User: The target is an ABM domain-containing protein from Ceratobasidium sp. AG-Ba.

Target sequence: MDTNLENLKGKIILHGHITAKEGQAERLQGLAKDIHDYALAGNEPGCLAHKLCRNGNDFLVFEEFASVEAVKAHRESPPFQAFLSEIEGGALSTGPPQMAFYEEV

Starting minibinder sequence: SGFHMPEEEIAEILRRFREAVERDPGATYEDVREEVEDRVMAYVRFDLDKIFARNLVIELLFAFLRIAEEVRRELAQ

Folding the sequences together gives this model.
Amino acid sequence: MDTNLENLKGKIILHGHITAKEGQAERLQGLAKDIHDYALAGNEPGCLAHKLCRNGNDFLVFEEFASVEAVKAHRESPPFQAFLSEIEGGALSTGPPQMAFYEEV
Amino acid sequence: SGFHMPEEEIAEILRRFREAVERDPGATYEDVREEVEDRVMAYVRFDLDKIFARNLVIELLFAFLRIAEEVRRELAQ
Repeated sequence: MDTNLENLKGKIILHGHITAKEGQAERLQGLAKDIHDYALAGNEPGCLAHKLCRNGNDFLVFEEFASVEAVKAHRESPPFQAFLSEIEGGALSTGPPQMAFYEEV
Repeated sequence: SGFHMPEEEIAEILRRFREAVERDPGATYEDVREEVEDRVMAYVRFDLDKIFARNLVIELLFAFLRIAEEVRRELAQ
């Protein structure tokens, strides 16, 4: 995982991946959709793009942020905190979310 | 500045997980949550580090689940 997020310039590109446990995909989708909808409803002006994708139990998110502060705001949002709390219960996903950050070139 | 927790400290946490489940096969994530959070948060120096600290806490919690399953399986043999 890249721990030097503050070194990235300009727009921040993020992709994330998580796999739902068998039988949990619809629950995971609902929680992830809450994050998506909150971010794009005007609550996060620094969230420039948010694409939530699914293939079976596998979920991909592709995100674009105006700044590191926008990334922080996204992760602090109420639906995002709720999502992390559900993951920490151990029953929703097969493992931790995988994330990577990039600068746009 | 990058968030970093020494590998030696991570290894110690994993050993403590194994010991906890060996002492109490019924141990759950809640039994270790506070200790994990406290140890990881001790390495947070900047507000931005909290993103990576939270990710590490989640990784360690899944490591606990794997270790607990392994220990319980070993004890059942």

Model: All structures and binding changes here are computed, not measured, and reflect how a prediction model judges each variant's interface.

User: The first trial gives the binder alanine in place of Phe52 and phenylalanine in place of Leu65. What happens?

Model: Predicted affinity decreases sharply, and no reliable binding pose emerges. Phe52, on the binder's third helix, lies against the target's Thr3, Leu5 and Phe101, while Leu65 has no stable contact. Losing the ring from that largely hydrophobic patch is the likelier cause, though neither mutation is tested alone. The starting design remains the parent sequence.

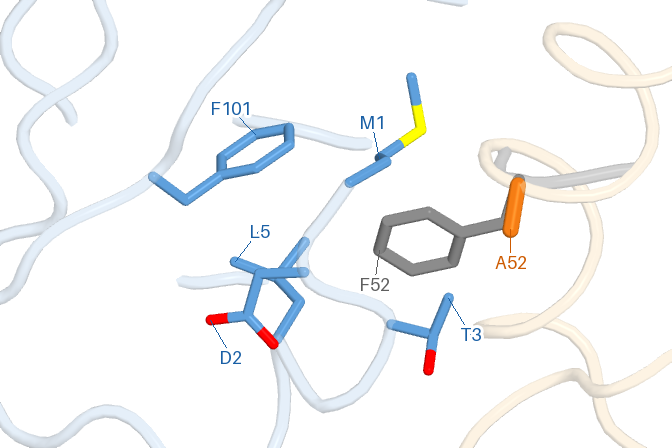
Alanine in place of Phe52, overlaid on the parent's pose near target Thr3, Leu5 and Phe101, with the old side chain gray, the new one orange and target residues blue. Here and below, any dashes link polar atoms that lie close in one sampled model; the text goes by what most predictions agree on, which may be fewer bonds.

User: What about valine in place of Gly2 and leucine in place of Arg54?

Model: Again predicted affinity decreases steeply, with no dependable pose. Gly2, in the opening loop, only grazes the target. Arg54 hydrogen-bonds to the target's Gln81, rests on Leu84 and forms a salt bridge with Glu88. Leucine can supply neither polar interaction, which may explain the loss.

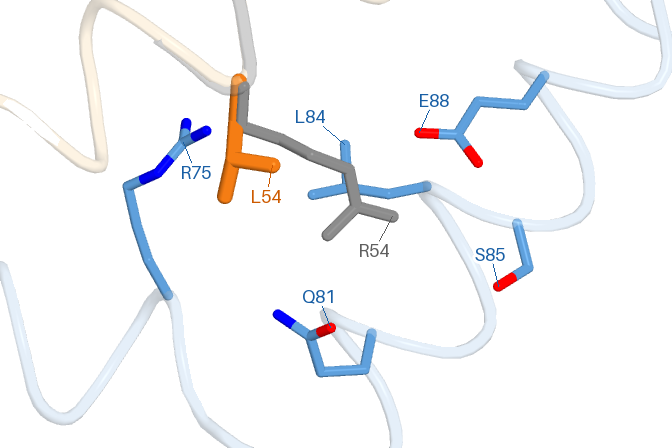
Leucine in place of Arg54, overlaid on the parent's pose near target Gln81, Leu84 and Glu88.

User: And leucine in place of Gly2, with valine in place of Ile51?

Model: Predicted affinity decreases. Leu2 brushes the target's Asn4 and Glu6 as glycine does, and Val51 still sits against the target's Arg75. Valine may cover that arginine less fully, but the contacts offer no clear explanation.

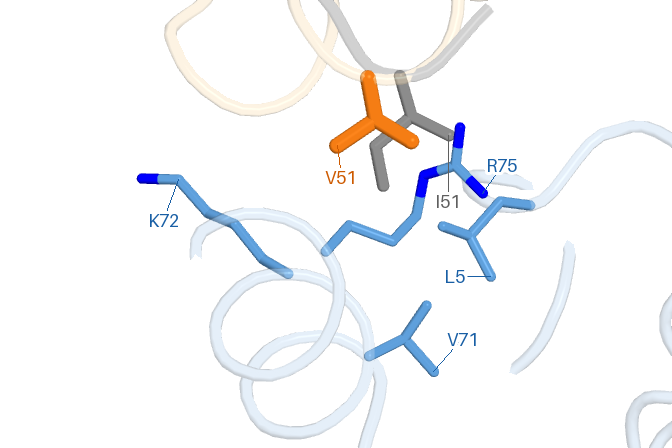
Valine in place of Ile51, near target Val71, Lys72 and Arg75.

User: How does asparagine in place of both Phe52 and Phe62 fare?

Model: There is a large decrease in predicted affinity, and the binder cannot be placed reliably. Phe62, further along the third helix, normally lies across the target's Ile87, Thr94, Gly95 and Pro96. Small polar amides probably cannot replace the two rings' nonpolar surface, though each one's share is unknown.

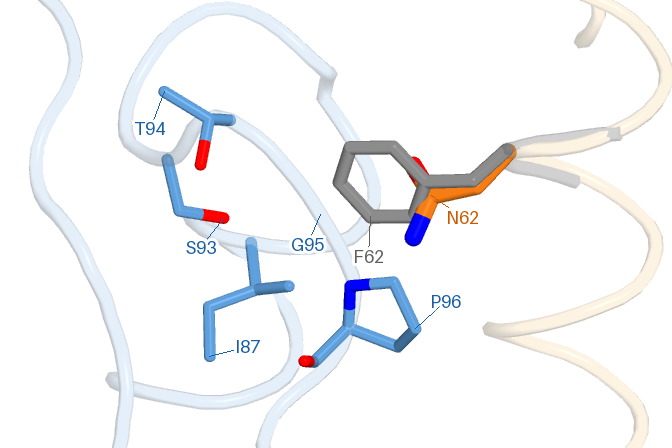
Asparagine in place of Phe62, overlaid on the parent's pose near target Ile87, Gly95 and Pro96.

User: Next is valine in place of Leu48 and lysine in place of Ile58.

Model: Predicted affinity decreases greatly, leaving no trustworthy pose. In the parent sequence, Leu48 nestles against the target's Leu5, Glu6 and Val68, and Ile58 against its Glu88 and Pro96. Valine shortens one hydrophobic contact and lysine brings charge into the other. Either could be responsible, despite the acidic Glu88 nearby.

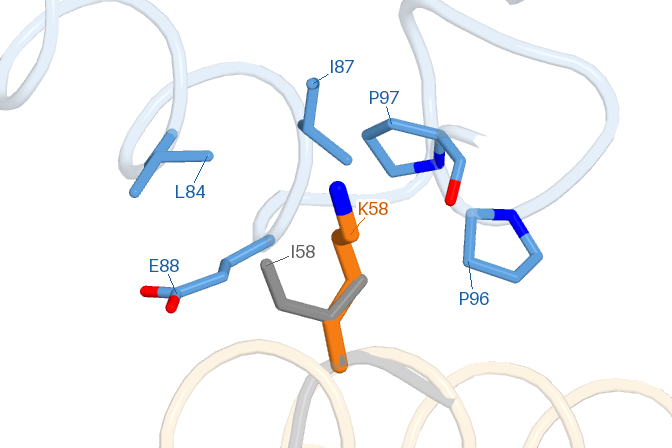
Lysine in place of Ile58, overlaid on the parent's pose near target Leu84, Glu88 and Pro96.

User: What does histidine in place of Phe52 do, with leucine in place of Asn55?

Model: Predicted affinity decreases. His52 only skims the target's Met1, Leu5 and Arg75, suggesting that a more polar ring fits poorly here. Leu55 reaches the target's Met99 but gives up asparagine's hydrogen bond to Arg75. The binder's Leu48 also slips off the target's Val68, and gains at binder positions 54 and 58 apparently do not compensate.

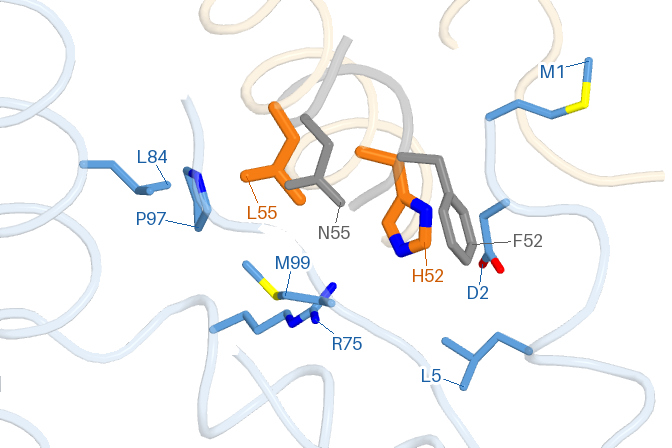
Histidine in place of Phe52 and leucine in place of Asn55, near target Leu5, Arg75 and Met99.

User: And leucine in place of Tyr29, plus methionine in place of Phe62?

Model: This pair decreases predicted affinity. Position 29, on the second helix, goes from no stable contact to a faint one with the target's Glu88. Met62 keeps only Gly95 of the ring's target partners, and the binder's Phe52 loses the target's Leu5. A flexible chain seems to cover this patch less well than a flat ring.

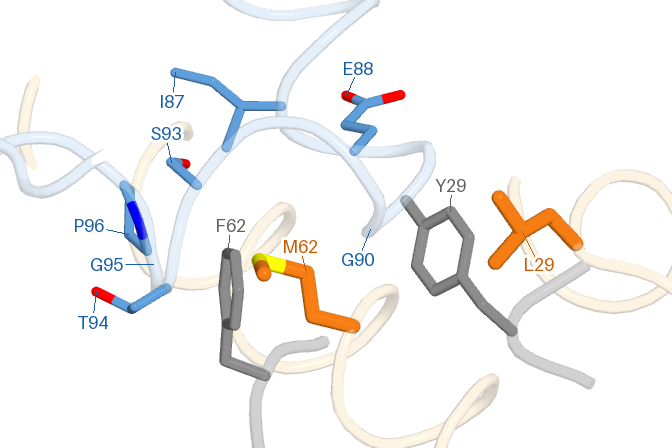
Methionine in place of Phe62 and leucine in place of Tyr29, near target Ile87, Glu88 and Gly95.

User: What about tyrosine in place of Arg54 and isoleucine in place of Phe62?

Model: Predicted affinity decreases, and the binder adopts another pose. Tyr54 now meets the target's Phe101 and Tyr102, and Ile62 its Val68, Val71 and Lys72. Removing the salt bridge and the ring together may leave too little to hold the original arrangement.

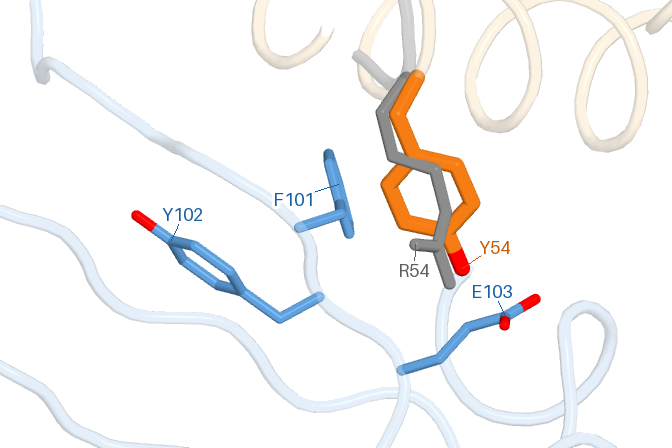
Tyrosine in place of Arg54, near target Phe101 and Tyr102, with the old binder overlaid on the new pose.

User: Suppose valine goes in place of Ile58 and tyrosine in place of Phe62?

Model: The result is a decrease in predicted affinity. Tyr62 stays on the ring's patch and adds hydrogen bonds to the target's Ser93 and the backbone of Ile87. The shorter Val58 keeps the target's Pro96 but loses Glu88, and the binder's Leu48 loses the target's Leu5. The lost packing may outweigh the new bonds.

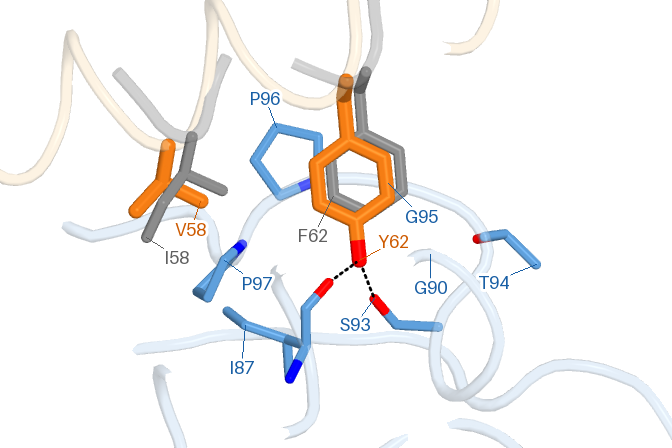
Tyrosine in place of Phe62 and valine in place of Ile58, near target Ile87, Ser93 and Pro96.

User: How about glycine in place of Ser1 and alanine in place of Tyr29?

Model: Predicted affinity is essentially unchanged, so the starting design is still the parent sequence. Gly1 loses serine's backbone hydrogen bond to the target's Glu6, which suggests that this terminal bond is worth little. Neither residue at position 29 contacts the target consistently.

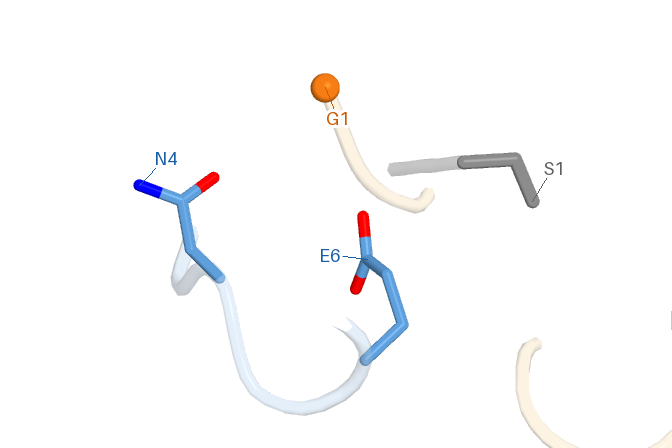
Glycine in place of Ser1, near target Asn4 and Glu6, with the old binder overlaid on the new pose.

User: And leucine in place of Phe52, with tyrosine in place of Arg54?

Model: Predicted affinity decreases drastically, and no pose is convincing. Leucine is hydrophobic but lacks the flat face that Phe52 offers the target's Leu5 and Phe101, and tyrosine cannot form a salt bridge with its Glu88. Both losses may contribute.

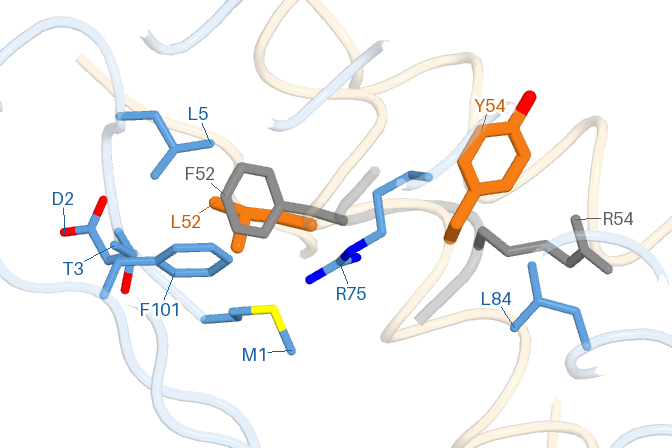
Leucine in place of Phe52 and tyrosine in place of Arg54, near target Leu5, Leu84 and Phe101.

User: What follows from serine in place of Gly2 and arginine in place of Leu65?

Model: Predicted affinity increases, and this variant becomes the parent sequence. Ser2 makes a backbone hydrogen bond to the target's Glu6, which glycine only grazes. Unlike leucine, Arg65 engages the target, hydrogen-bonding to the backbone of Glu88 and Gly89. These residues end a helix, where exposed carbonyls suit a positively charged donor. The binder's Tyr29 also settles against the target's Gly89. Either mutation could account for the gain.

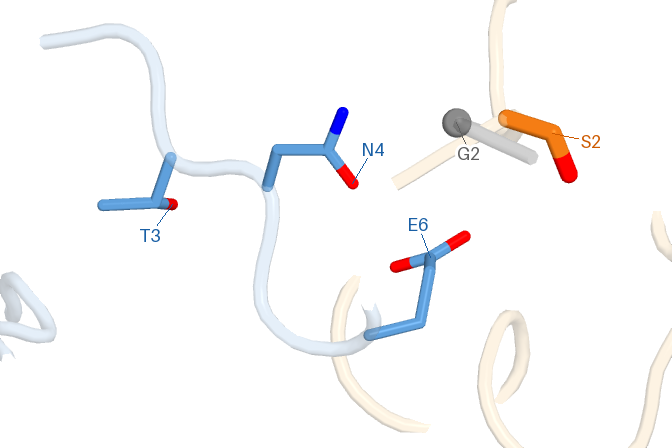
Serine in place of Gly2, near target Thr3, Asn4 and Glu6.

User: Now glutamine in place of Asn55 and arginine in place of Ala76?

Model: Predicted affinity increases, so both mutations join the parent sequence. Gln55 trades asparagine's hydrogen bond to the target's Arg75 for one to the backbone of Pro97, and rests on Met99. The binder's Phe52 also gains the target's Met1. Position 76 has no stable contact before or after, so glutamine's longer reach is the more plausible cause.

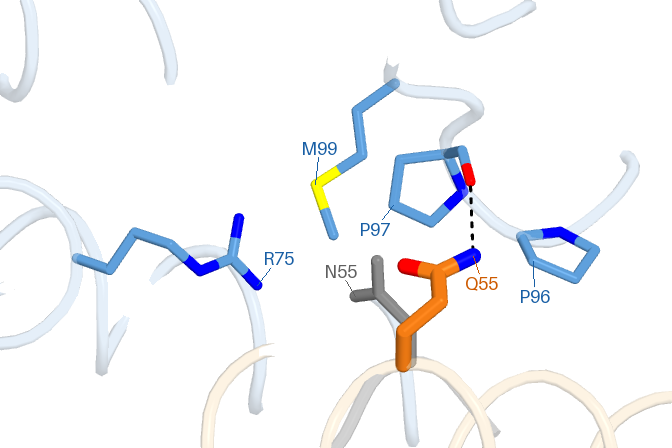
Glutamine in place of Asn55, near target Arg75, Pro97 and Met99.

User: What about alanine in place of Leu48 and lysine in place of Arg65?

Model: Predicted affinity decreases sharply. Ala48 loses the target's Leu5 and hardly reaches Glu6 or Val68. Lys65 keeps the charge but loses the backbone hydrogen bonds to the target's Glu88 and Gly89, perhaps because it lacks arginine's broad array of donors. With both ends of the interface disturbed, neither mutation can be singled out.

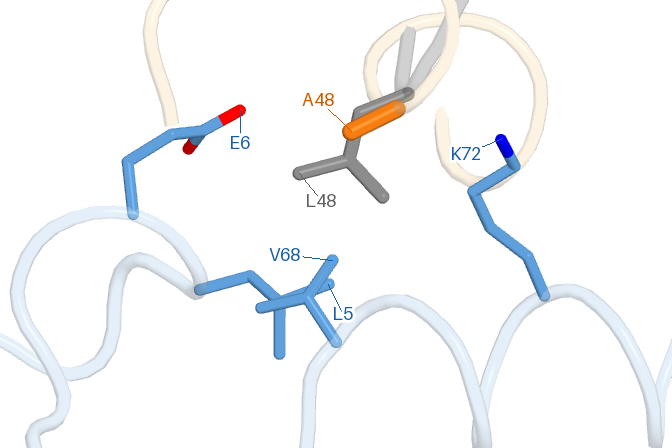
Alanine in place of Leu48, near target Leu5, Glu6 and Val68.

User: And lysine in place of His4, with glutamate in place of Arg23?

Model: Predicted affinity holds level, and the parent sequence stays. These positions, in the opening loop and first helix, have no lasting target contact in either form, which probably explains the tolerance.

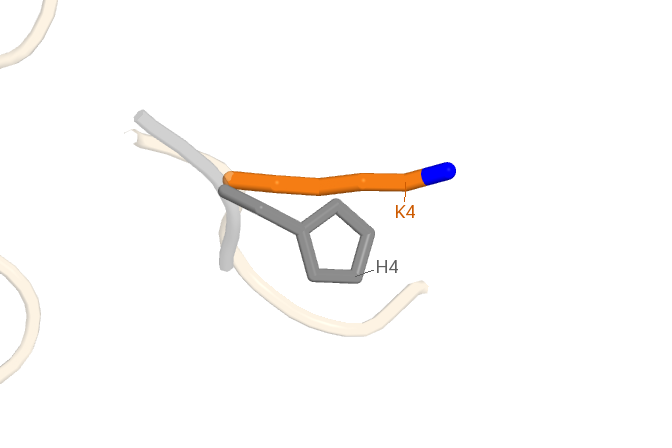
Lysine in place of His4, with no target residue close enough to draw.

User: What if lysine in place of His4 accompanies alanine in place of Tyr29?

Model: There is little change in predicted affinity, and neither mutation is kept. Lys4 remains clear of the target. Ala29 gives up tyrosine's packing on the target's Glu88 and Gly89, and the binder's Leu61 loses that glutamate too, so these contacts appear dispensable.

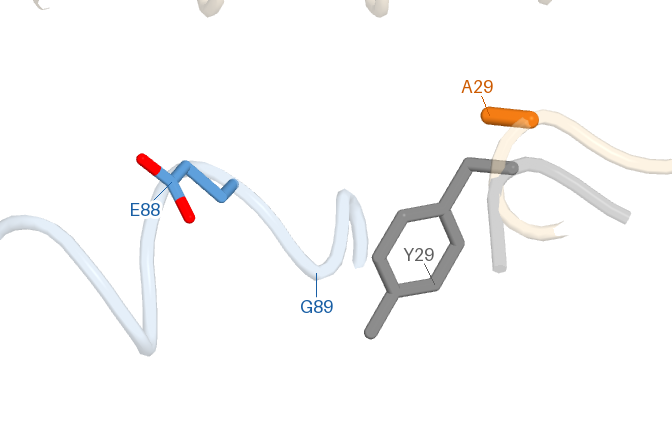
Alanine in place of Tyr29, near target Glu88 and Gly89.

User: How does glycine in place of Ser1 fare with methionine in place of Phe17?

Model: Predicted affinity decreases. Position 1 only brushes the target either way, and position 17, in the first helix, has no stable contact. The binder's Tyr29 loses its contacts, but those already seem expendable, so the interface does not explain the result. Since Gly1 is tolerated in an earlier trial, Met17 may be unsettling the binder's own fold.

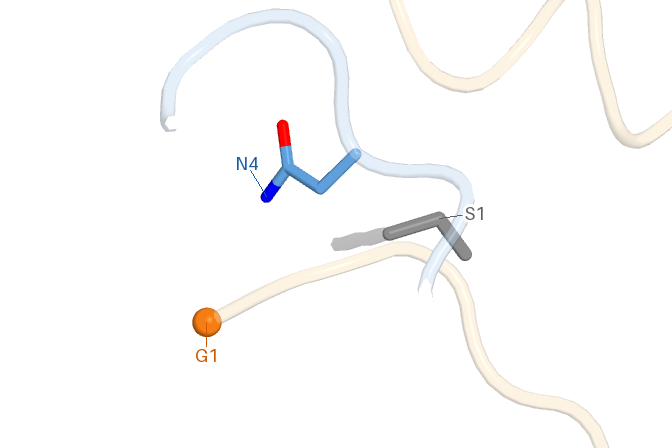
Glycine in place of Ser1, near target Asn4, with the old binder overlaid on the new pose.

User: And alanine in place of Tyr29, with tyrosine in place of Phe62?

Model: Predicted affinity stays about the same, and the parent sequence is retained. Ala29 again sheds its contacts. Tyr62 preserves the ring's packing and hydrogen-bonds to the target's Ser93 and Ile87 backbone, with no evident benefit. This points to Val58 as the problem in the earlier Tyr62 trial, although the parent sequence differs.

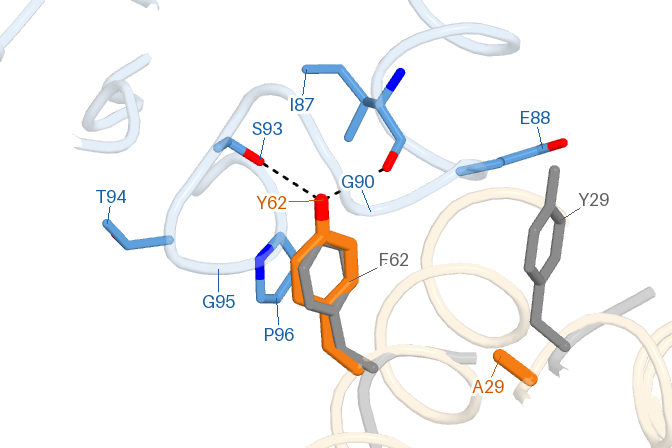
Tyrosine in place of Phe62 and alanine in place of Tyr29, near target Ile87, Glu88 and Ser93.

User: Which design is best overall, and what does this target want from a binder?

Model: The best carries Ser2, Gln55, Arg65 and Arg76, with a confidently modelled interface and far higher predicted affinity than the start.

Final sequence: SSFHMPEEEIAEILRRFREAVERDPGATYEDVREEVEDRVMAYVRFDLDKIFARQLVIELLFAFRRIAEEVRRELRQ

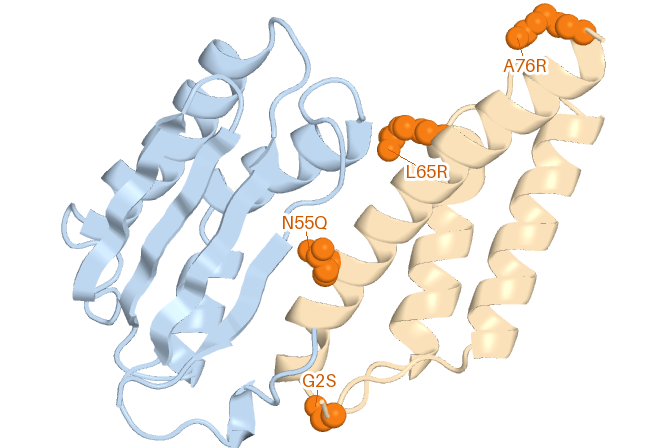
The final complex, with the target pale blue, the binder pale orange and side chains that differ from the start as orange spheres.

The binder's third helix carries the interface. Because the mutations come in pairs, individual preferences are inferences. The predictions favor full-sized hydrophobic side chains along one face: Leu48 against the target's Leu5 and Val68, Ile51 against its Arg75, and Ile58 against its Leu84, Glu88 and Pro96. They also favor aromatic rings, with phenylalanine at 52 beside the target's Leu5 and Phe101, and phenylalanine or tyrosine at 62 over its Ile87 and Thr94 to Pro96.

Around that core, they favor long polar side chains: Arg54 for the salt bridge with the target's Glu88, Gln55 for its Pro97 backbone, and Arg65 for the backbone at its Glu88 and Gly89. Binder positions 1, 4, 23 and 29 look tolerant. The predictions argue against shrinking the hydrophobic residues or making them polar, replacing either interface arginine, losing the aromatic rings, or assuming that a residue outside the interface, such as the binder's Phe17, is free to change.